Side-chain swaps in a minibinder against a bacterial Rad52/22 protein

The target is a bacterial Rad52/22 double-strand break repair protein.

Target sequence: MTAMTVKPAMTVPTKPGEWPLFLIVEHLSKPLPSSLLETKRLGGKTISYIPWHKACLVLDKYAPGWQWEVRSIHTTAGDLFLVGRLSIPTSDGVVYREATGTNSLTETAYGDASSNAESMAFRRAASKFGLALYLYDK

Starting binder sequence: SESDRILAGLLAFIKGFMKRNKYPKRLARFYRQMKKILLKQATKKQRKKIRKFFKKLYKKYKKEFKAAQ

The two are predicted to dock like this:
């Protein structure tokens, strides 16, 4: 076997489906520049998170053609349970991962948009592709 | 009824999301998906209420929906 050339030529894909999944996940998994992160108080702790619009920019860059869909909503007497799907075109085909988010149906003074069931499901699904996952390991 | 109470909670959740989010494309996507899901799950009695709710919501956020196109 002659030389296997490792080229640093492509730091981003140029079109949907160009990159294999492992390469997309590798790049999404890198620590995020602090300029993309915000902080908030949750349960008495200060946490770092990626806002929705910044997550979209990162996905546009490394996972072009990504799609987000709310698949279903399920309810109990006091809670809702939302299932969402994030789909990414790859050279190996379209791959999707699903996640859930929850809200209280009885709480009317809910926090900002980043704290709702849809945002929770989106962030969890994106983290299954590596995005901001390192923020949750601690 | 319990079913009506649950629906009221879902509509309040949707209203709150629309009010707190400022990104037109996100609002348009959420609106479409919620309308589809709720009408699919609705009883015959609930459909009219749900359609009326989404019609009012569309009117309230018309500028944002135009910006999303």

All structures and outcomes here are computed rather than measured, with each effect drawn from a comparison of predicted interfaces.

The first candidate, Leu10Lys, is computed to bind far more weakly than the starting design, which remains the incumbent. Leu10, in the binder's first helix, rests against the target's Thr75 and Leu80. With lysine there, no reliable binding arrangement emerges, probably because a charge is costly to bury against this largely nonpolar patch.

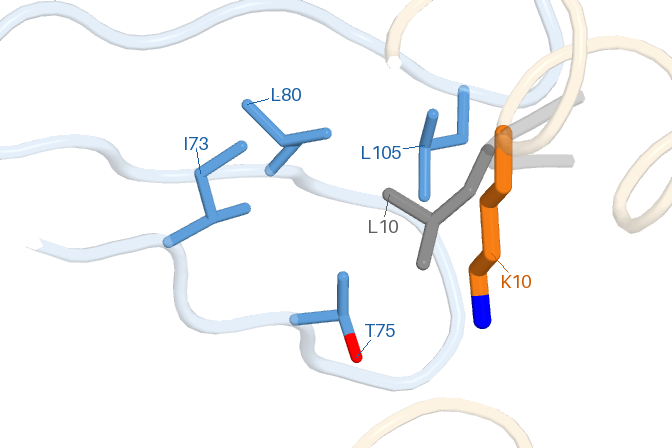
Leu10Lys, with the old side chain in gray, the new one in orange, and target residues Ile73, Thr75, Leu80 and Leu105 in blue. In every panel, a dashed line is a polar contact in that particular model; the text counts only contacts that most of the models share.

Modeling suggests that, upon Tyr23Phe/Arg26Tyr, the binder loses much of its affinity. Its loop residue Tyr23 hydrogen-bonds to target His53, while Arg26, in its second helix, lies against target Trp52, forms a salt bridge with Glu118 and hydrogen-bonds to Ser119. The swaps remove a hydroxyl and a positive charge, and either loss could explain why this candidate cannot be placed with confidence.

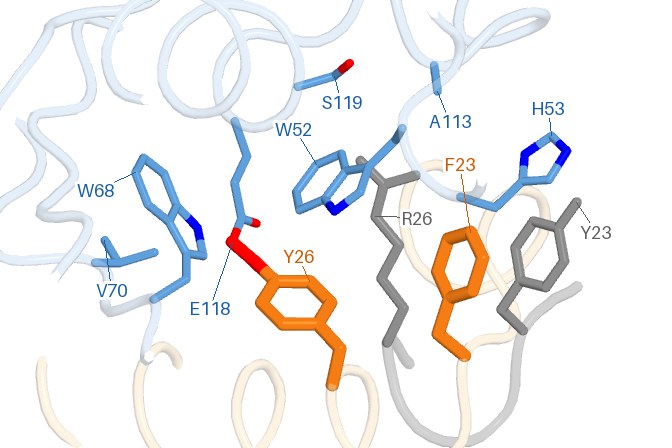
Tyr23Phe/Arg26Tyr near target Trp52, His53, Glu118 and Ser119.

Against the target, the Ile6Glu/Ile37Val form is predicted to perform better than the incumbent, and replaces it. Binder Glu6 keeps the contact with target Thr75 and adds hydrogen bonds, impossible for an isoleucine side chain, to that residue's backbone and to His74. In the second helix, the smaller Val37 touches target Ser72 and Ile73 as well as Val70. Neighboring contacts also rearrange, and neither swap can be credited alone.

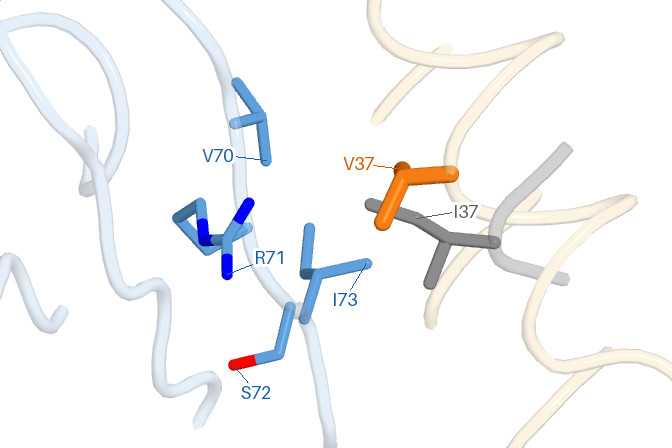
Ile37Val beside target Val70, Arg71, Ser72 and Ile73.

Arg26His leaves the design a far weaker binder in the prediction. Histidine still meets target Trp52, but the links to Glu118 and Ser119 vanish. It is likely too short, and too seldom charged, to stand in for arginine.

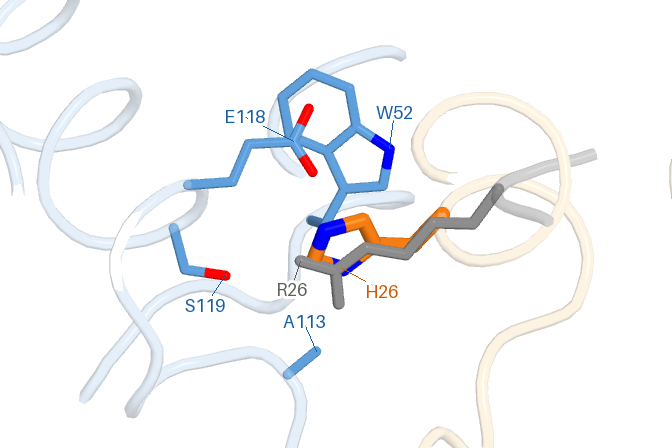
Arg26His with target Trp52, Ala113, Glu118 and Ser119.

The Leu10Ile swap boosts predicted affinity and is carried forward. Leucine spreads across target Ile73, His74, Thr75 and Leu80, whereas isoleucine sits mainly on Ile73. Binder Phe13 picks up target Asn103, but binder Glu6 loses its hydrogen bond to target His74. The position stays hydrophobic, though these contacts do not readily explain the gain.

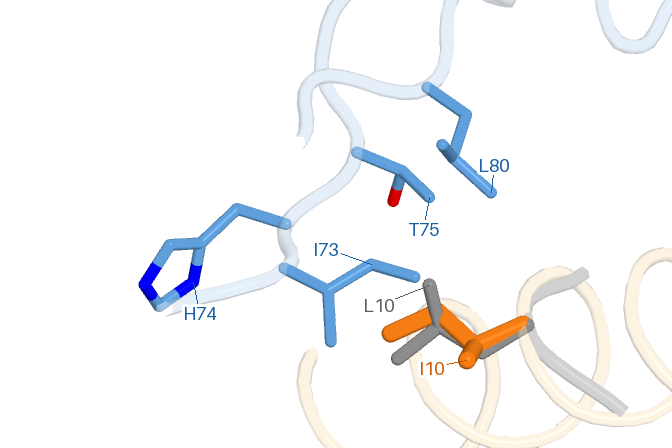
Leu10Ile beside target Ile73, His74, Thr75 and Leu80.

Modeled affinity after Phe17Tyr/Phe30Trp stands far below that of the incumbent. In the first helix, position 17 trades target Asn116 for Ser114. In the second, Trp30 only grazes target Glu118, on which phenylalanine rests. Binder Phe13 and Tyr23 lose contacts too, suggesting that one or both larger side chains unsettle the fit.

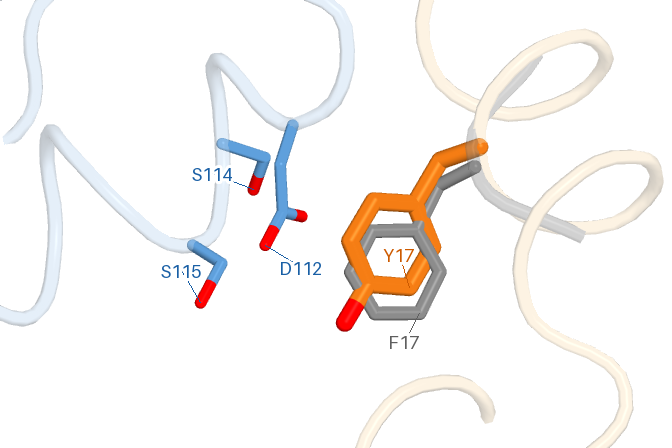
Phe17Tyr near target Asp112, Ser114 and Ser115, with the old binder overlaid on the new pose.

For Arg26Val, the computed result is much weaker binding. The short, uncharged valine keeps neither arginine's contact with target Trp52 nor its salt bridge to Glu118. Binder Tyr23 also comes away from target Trp52, and binder Phe13 from target Ile73.

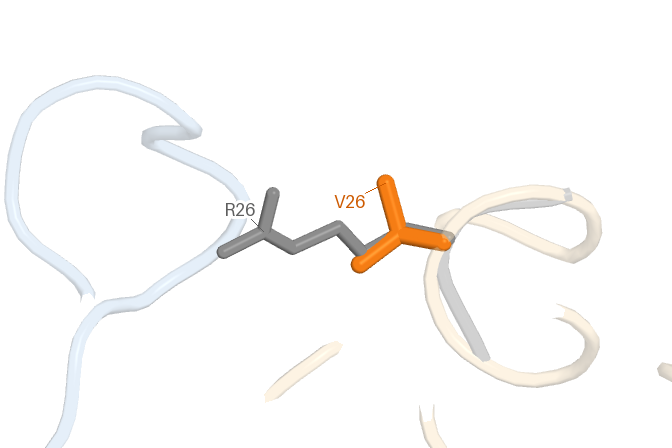
Arg26Val, with the old binder overlaid on the new pose and no target residue close enough to draw.

Modeling suggests that, upon Arg26His/Glu64Ala, affinity drops sharply. Position 64, in the binder's third helix, has no lasting contact with the target in either form. His26 again touches target Trp52 without pairing with Glu118, and since that swap was already damaging alone, it is the likely cause.

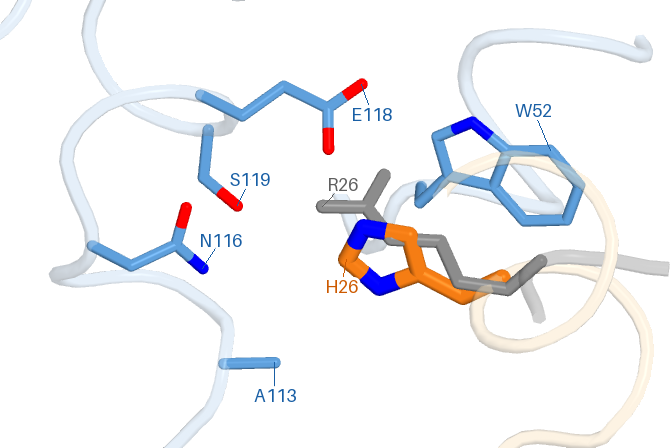
Arg26His among target Trp52, Asn116, Glu118 and Ser119.

The Gly16Phe/Arg29Met form is predicted to outperform the incumbent, and both swaps are kept. In the first helix, Phe16 reaches target Ala109, where glycine has no side chain to offer. In the second, Met29 lies against target Trp52 and Trp68, whereas arginine meets Trp52 and Trp66. Flexible, nonpolar methionine plausibly suits these rings, but the two effects are not separated. Binder Arg20 also takes over from Asn21 in hydrogen-bonding to the backbone of target Gly111.

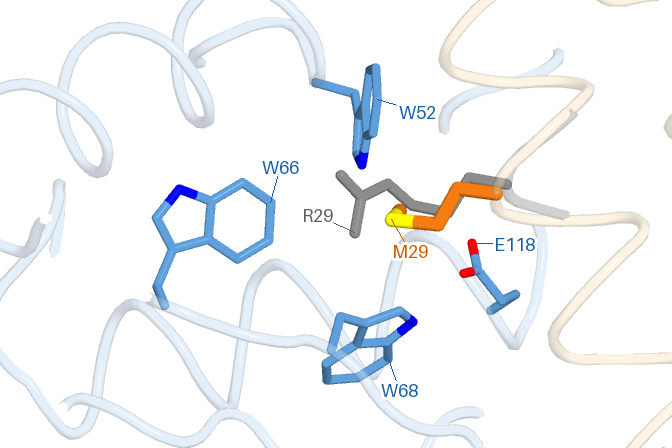
Arg29Met with target Trp52, Trp66, Trp68 and Glu118.

Arg26Leu/Met29Lys is expected to leave a far weaker binder. Leucine cannot supply arginine's bonds to target Glu118 and Ser119, and lysine puts a charge where methionine meets the target's tryptophans. Both may contribute, but the modeled complex is too uncertain to show new contacts.

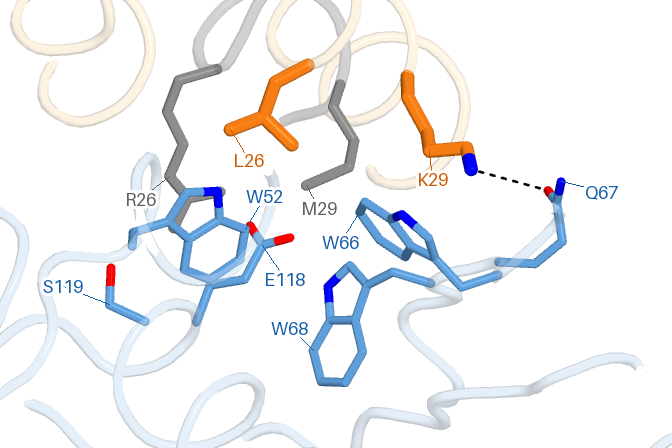
Arg26Leu/Met29Lys near target Trp52, Trp68, Glu118 and Ser119.

The Glu6Asp/Phe30Ile pair severely compromises predicted affinity, and no dependable pose is found. Aspartate keeps the charge but may be too short to hydrogen-bond to the backbone of target Thr75. Isoleucine removes the flat ring that lies against target Glu118. Either change could be responsible.

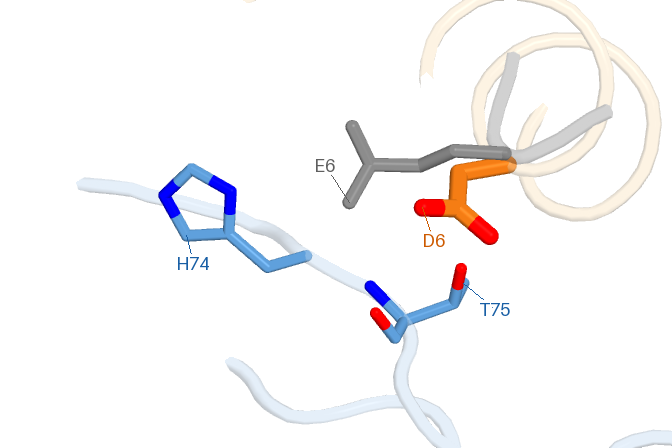
Glu6Asp beside target His74 and Thr75, with the variant overlaid on the earlier design's pose.

Computed affinity after Phe16Trp/Gln33Tyr falls far below the incumbent's, and the binder's placement becomes uncertain. Gln33, in the second helix, hydrogen-bonds to the backbone of target Trp68 and Val70. Its amide can both donate and accept, which suits an exposed strand, and bulky tyrosine probably cannot copy that geometry. The larger ring near target Ala109 may also play a part.

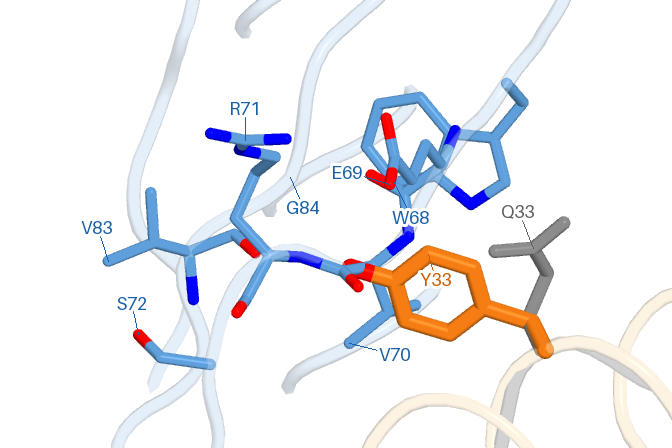
Gln33Tyr near target Trp68, Glu69 and Val70, with the variant overlaid on the earlier design's pose.

For Met34His, computation gives much weaker binding. Met34, in the binder's second helix, leans on target Val70, while the histidine form has no convincing fit. A rigid, polar ring is presumably a poor partner for that hydrophobic spot.

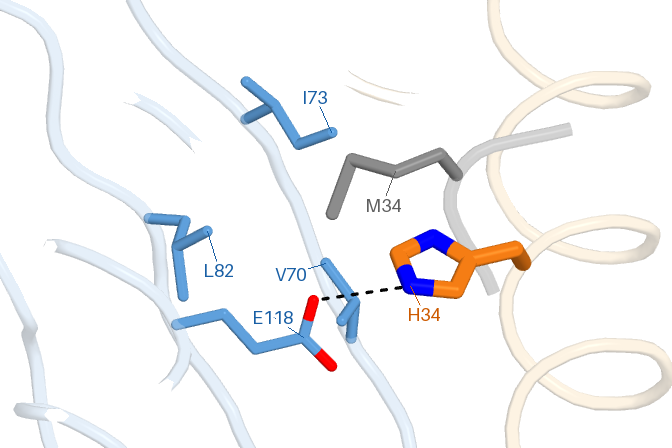
Met34His with target Val70, Ile73, Leu82 and Glu118.

Modeling suggests that, upon Arg20Gly/Met29Arg, the binder loses affinity. Gly20 gives up the hydrogen bond to target Gly111 and may loosen the first helix. The restored Arg29 only brushes target Trp52 and Trp66, abandoning Trp68. This fits a preference for methionine at 29 without isolating it.

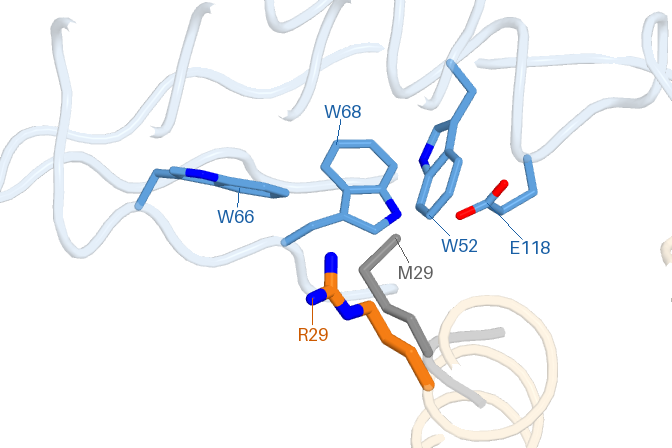
Met29Arg with target Trp52, Trp66, Trp68 and Glu118.

Against the target, the Arg26Met form is predicted to perform far worse than the incumbent. Methionine touches target Trp52, His53 and Cys56, and binder Phe17 and Met29 gain contacts too. The extra packing apparently cannot repay the lost salt bridge to target Glu118 and hydrogen bond to Ser119.

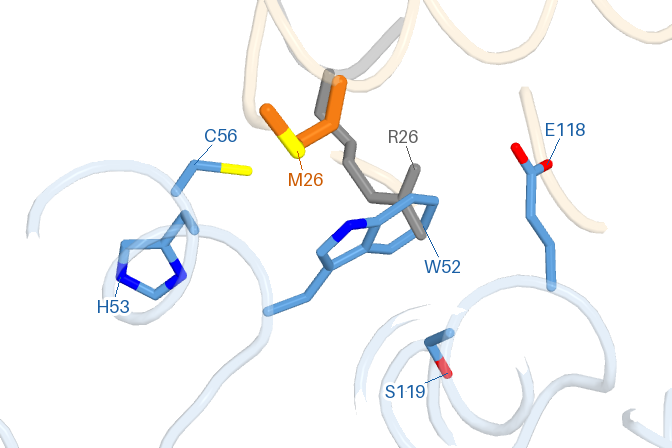
Arg26Met among target Trp52, His53, Cys56, Glu118 and Ser119.

Glu6Ile/Lys25Glu leaves a much weaker binder, as modeled. Ile6 still touches target Thr75 but drops the backbone hydrogen bond, while position 25, in the second helix, merely skims target Trp52 with either charge. The binder shifts, losing hydrogen bonds to target Gly111 and Arg71 and Met29's contact with target Trp68. Losing Glu6 is a plausible cause, though the charge reversal may matter too.

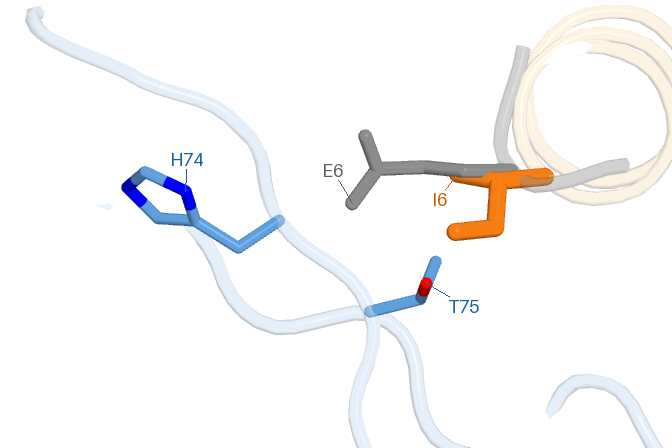
Glu6Ile beside target His74 and Thr75.

The Phe16His swap roughly spares predicted affinity, and the incumbent stays. Histidine exchanges phenylalanine's contact with target Ala109 for one with Tyr110 and a hydrogen bond to the Gly111 backbone. This target loop seems to accept either a nonpolar or a polar ring.

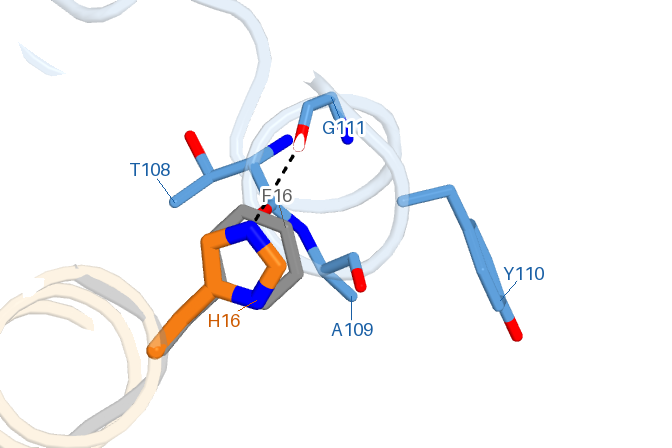
Phe16His beside target Thr108, Ala109, Tyr110 and Gly111.

The best design overall carries Ile6Glu/Leu10Ile/Gly16Phe/Arg29Met/Ile37Val. It is predicted to bind far better than the starting design, with a confidently modeled interface.

Final binder sequence: SESDRELAGILAFIKFFMKRNKYPKRLAMFYRQMKKVLLKQATKKQRKKIRKFFKKLYKKYKKEFKAAQ

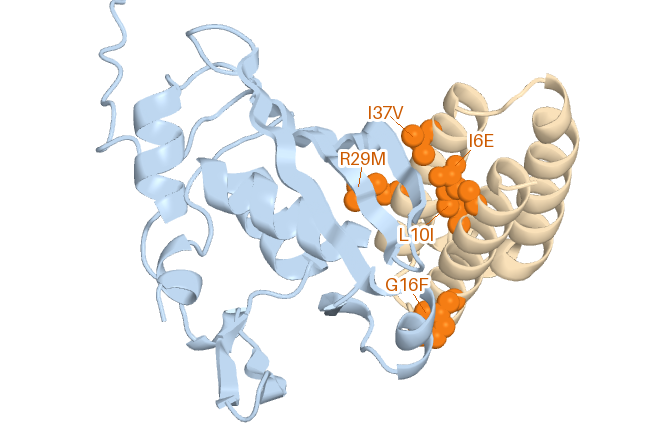
The whole final complex, with the target in pale blue, the binder in pale orange, and side chains that differ from the start as orange spheres.

The predictions most clearly favor arginine at binder position 26, where it can lie against target Trp52 while bonding to Glu118 and Ser119. Histidine, valine and methionine each fare far worse there as single swaps.

Along the target strand from Trp68 to Thr75, they favor nonpolar binder side chains, namely isoleucine at 10 and methionine at 34, with lysine at 10 and histidine at 34 to be avoided. Paired swaps also point to valine at 37 and to side chains that hydrogen-bond to the strand's backbone, glutamate at 6 and glutamine at 33.

Elsewhere, binder position 16 takes phenylalanine or histidine about equally well. On the less certain evidence of paired swaps, the predictions favor keeping the binder's Met29 against the target's tryptophans, its Arg20 at target Gly111, its Tyr23 at target His53, and its phenylalanines at 17 and 30. Above all, they argue against trading the salt bridge to target Glu118 for more packing.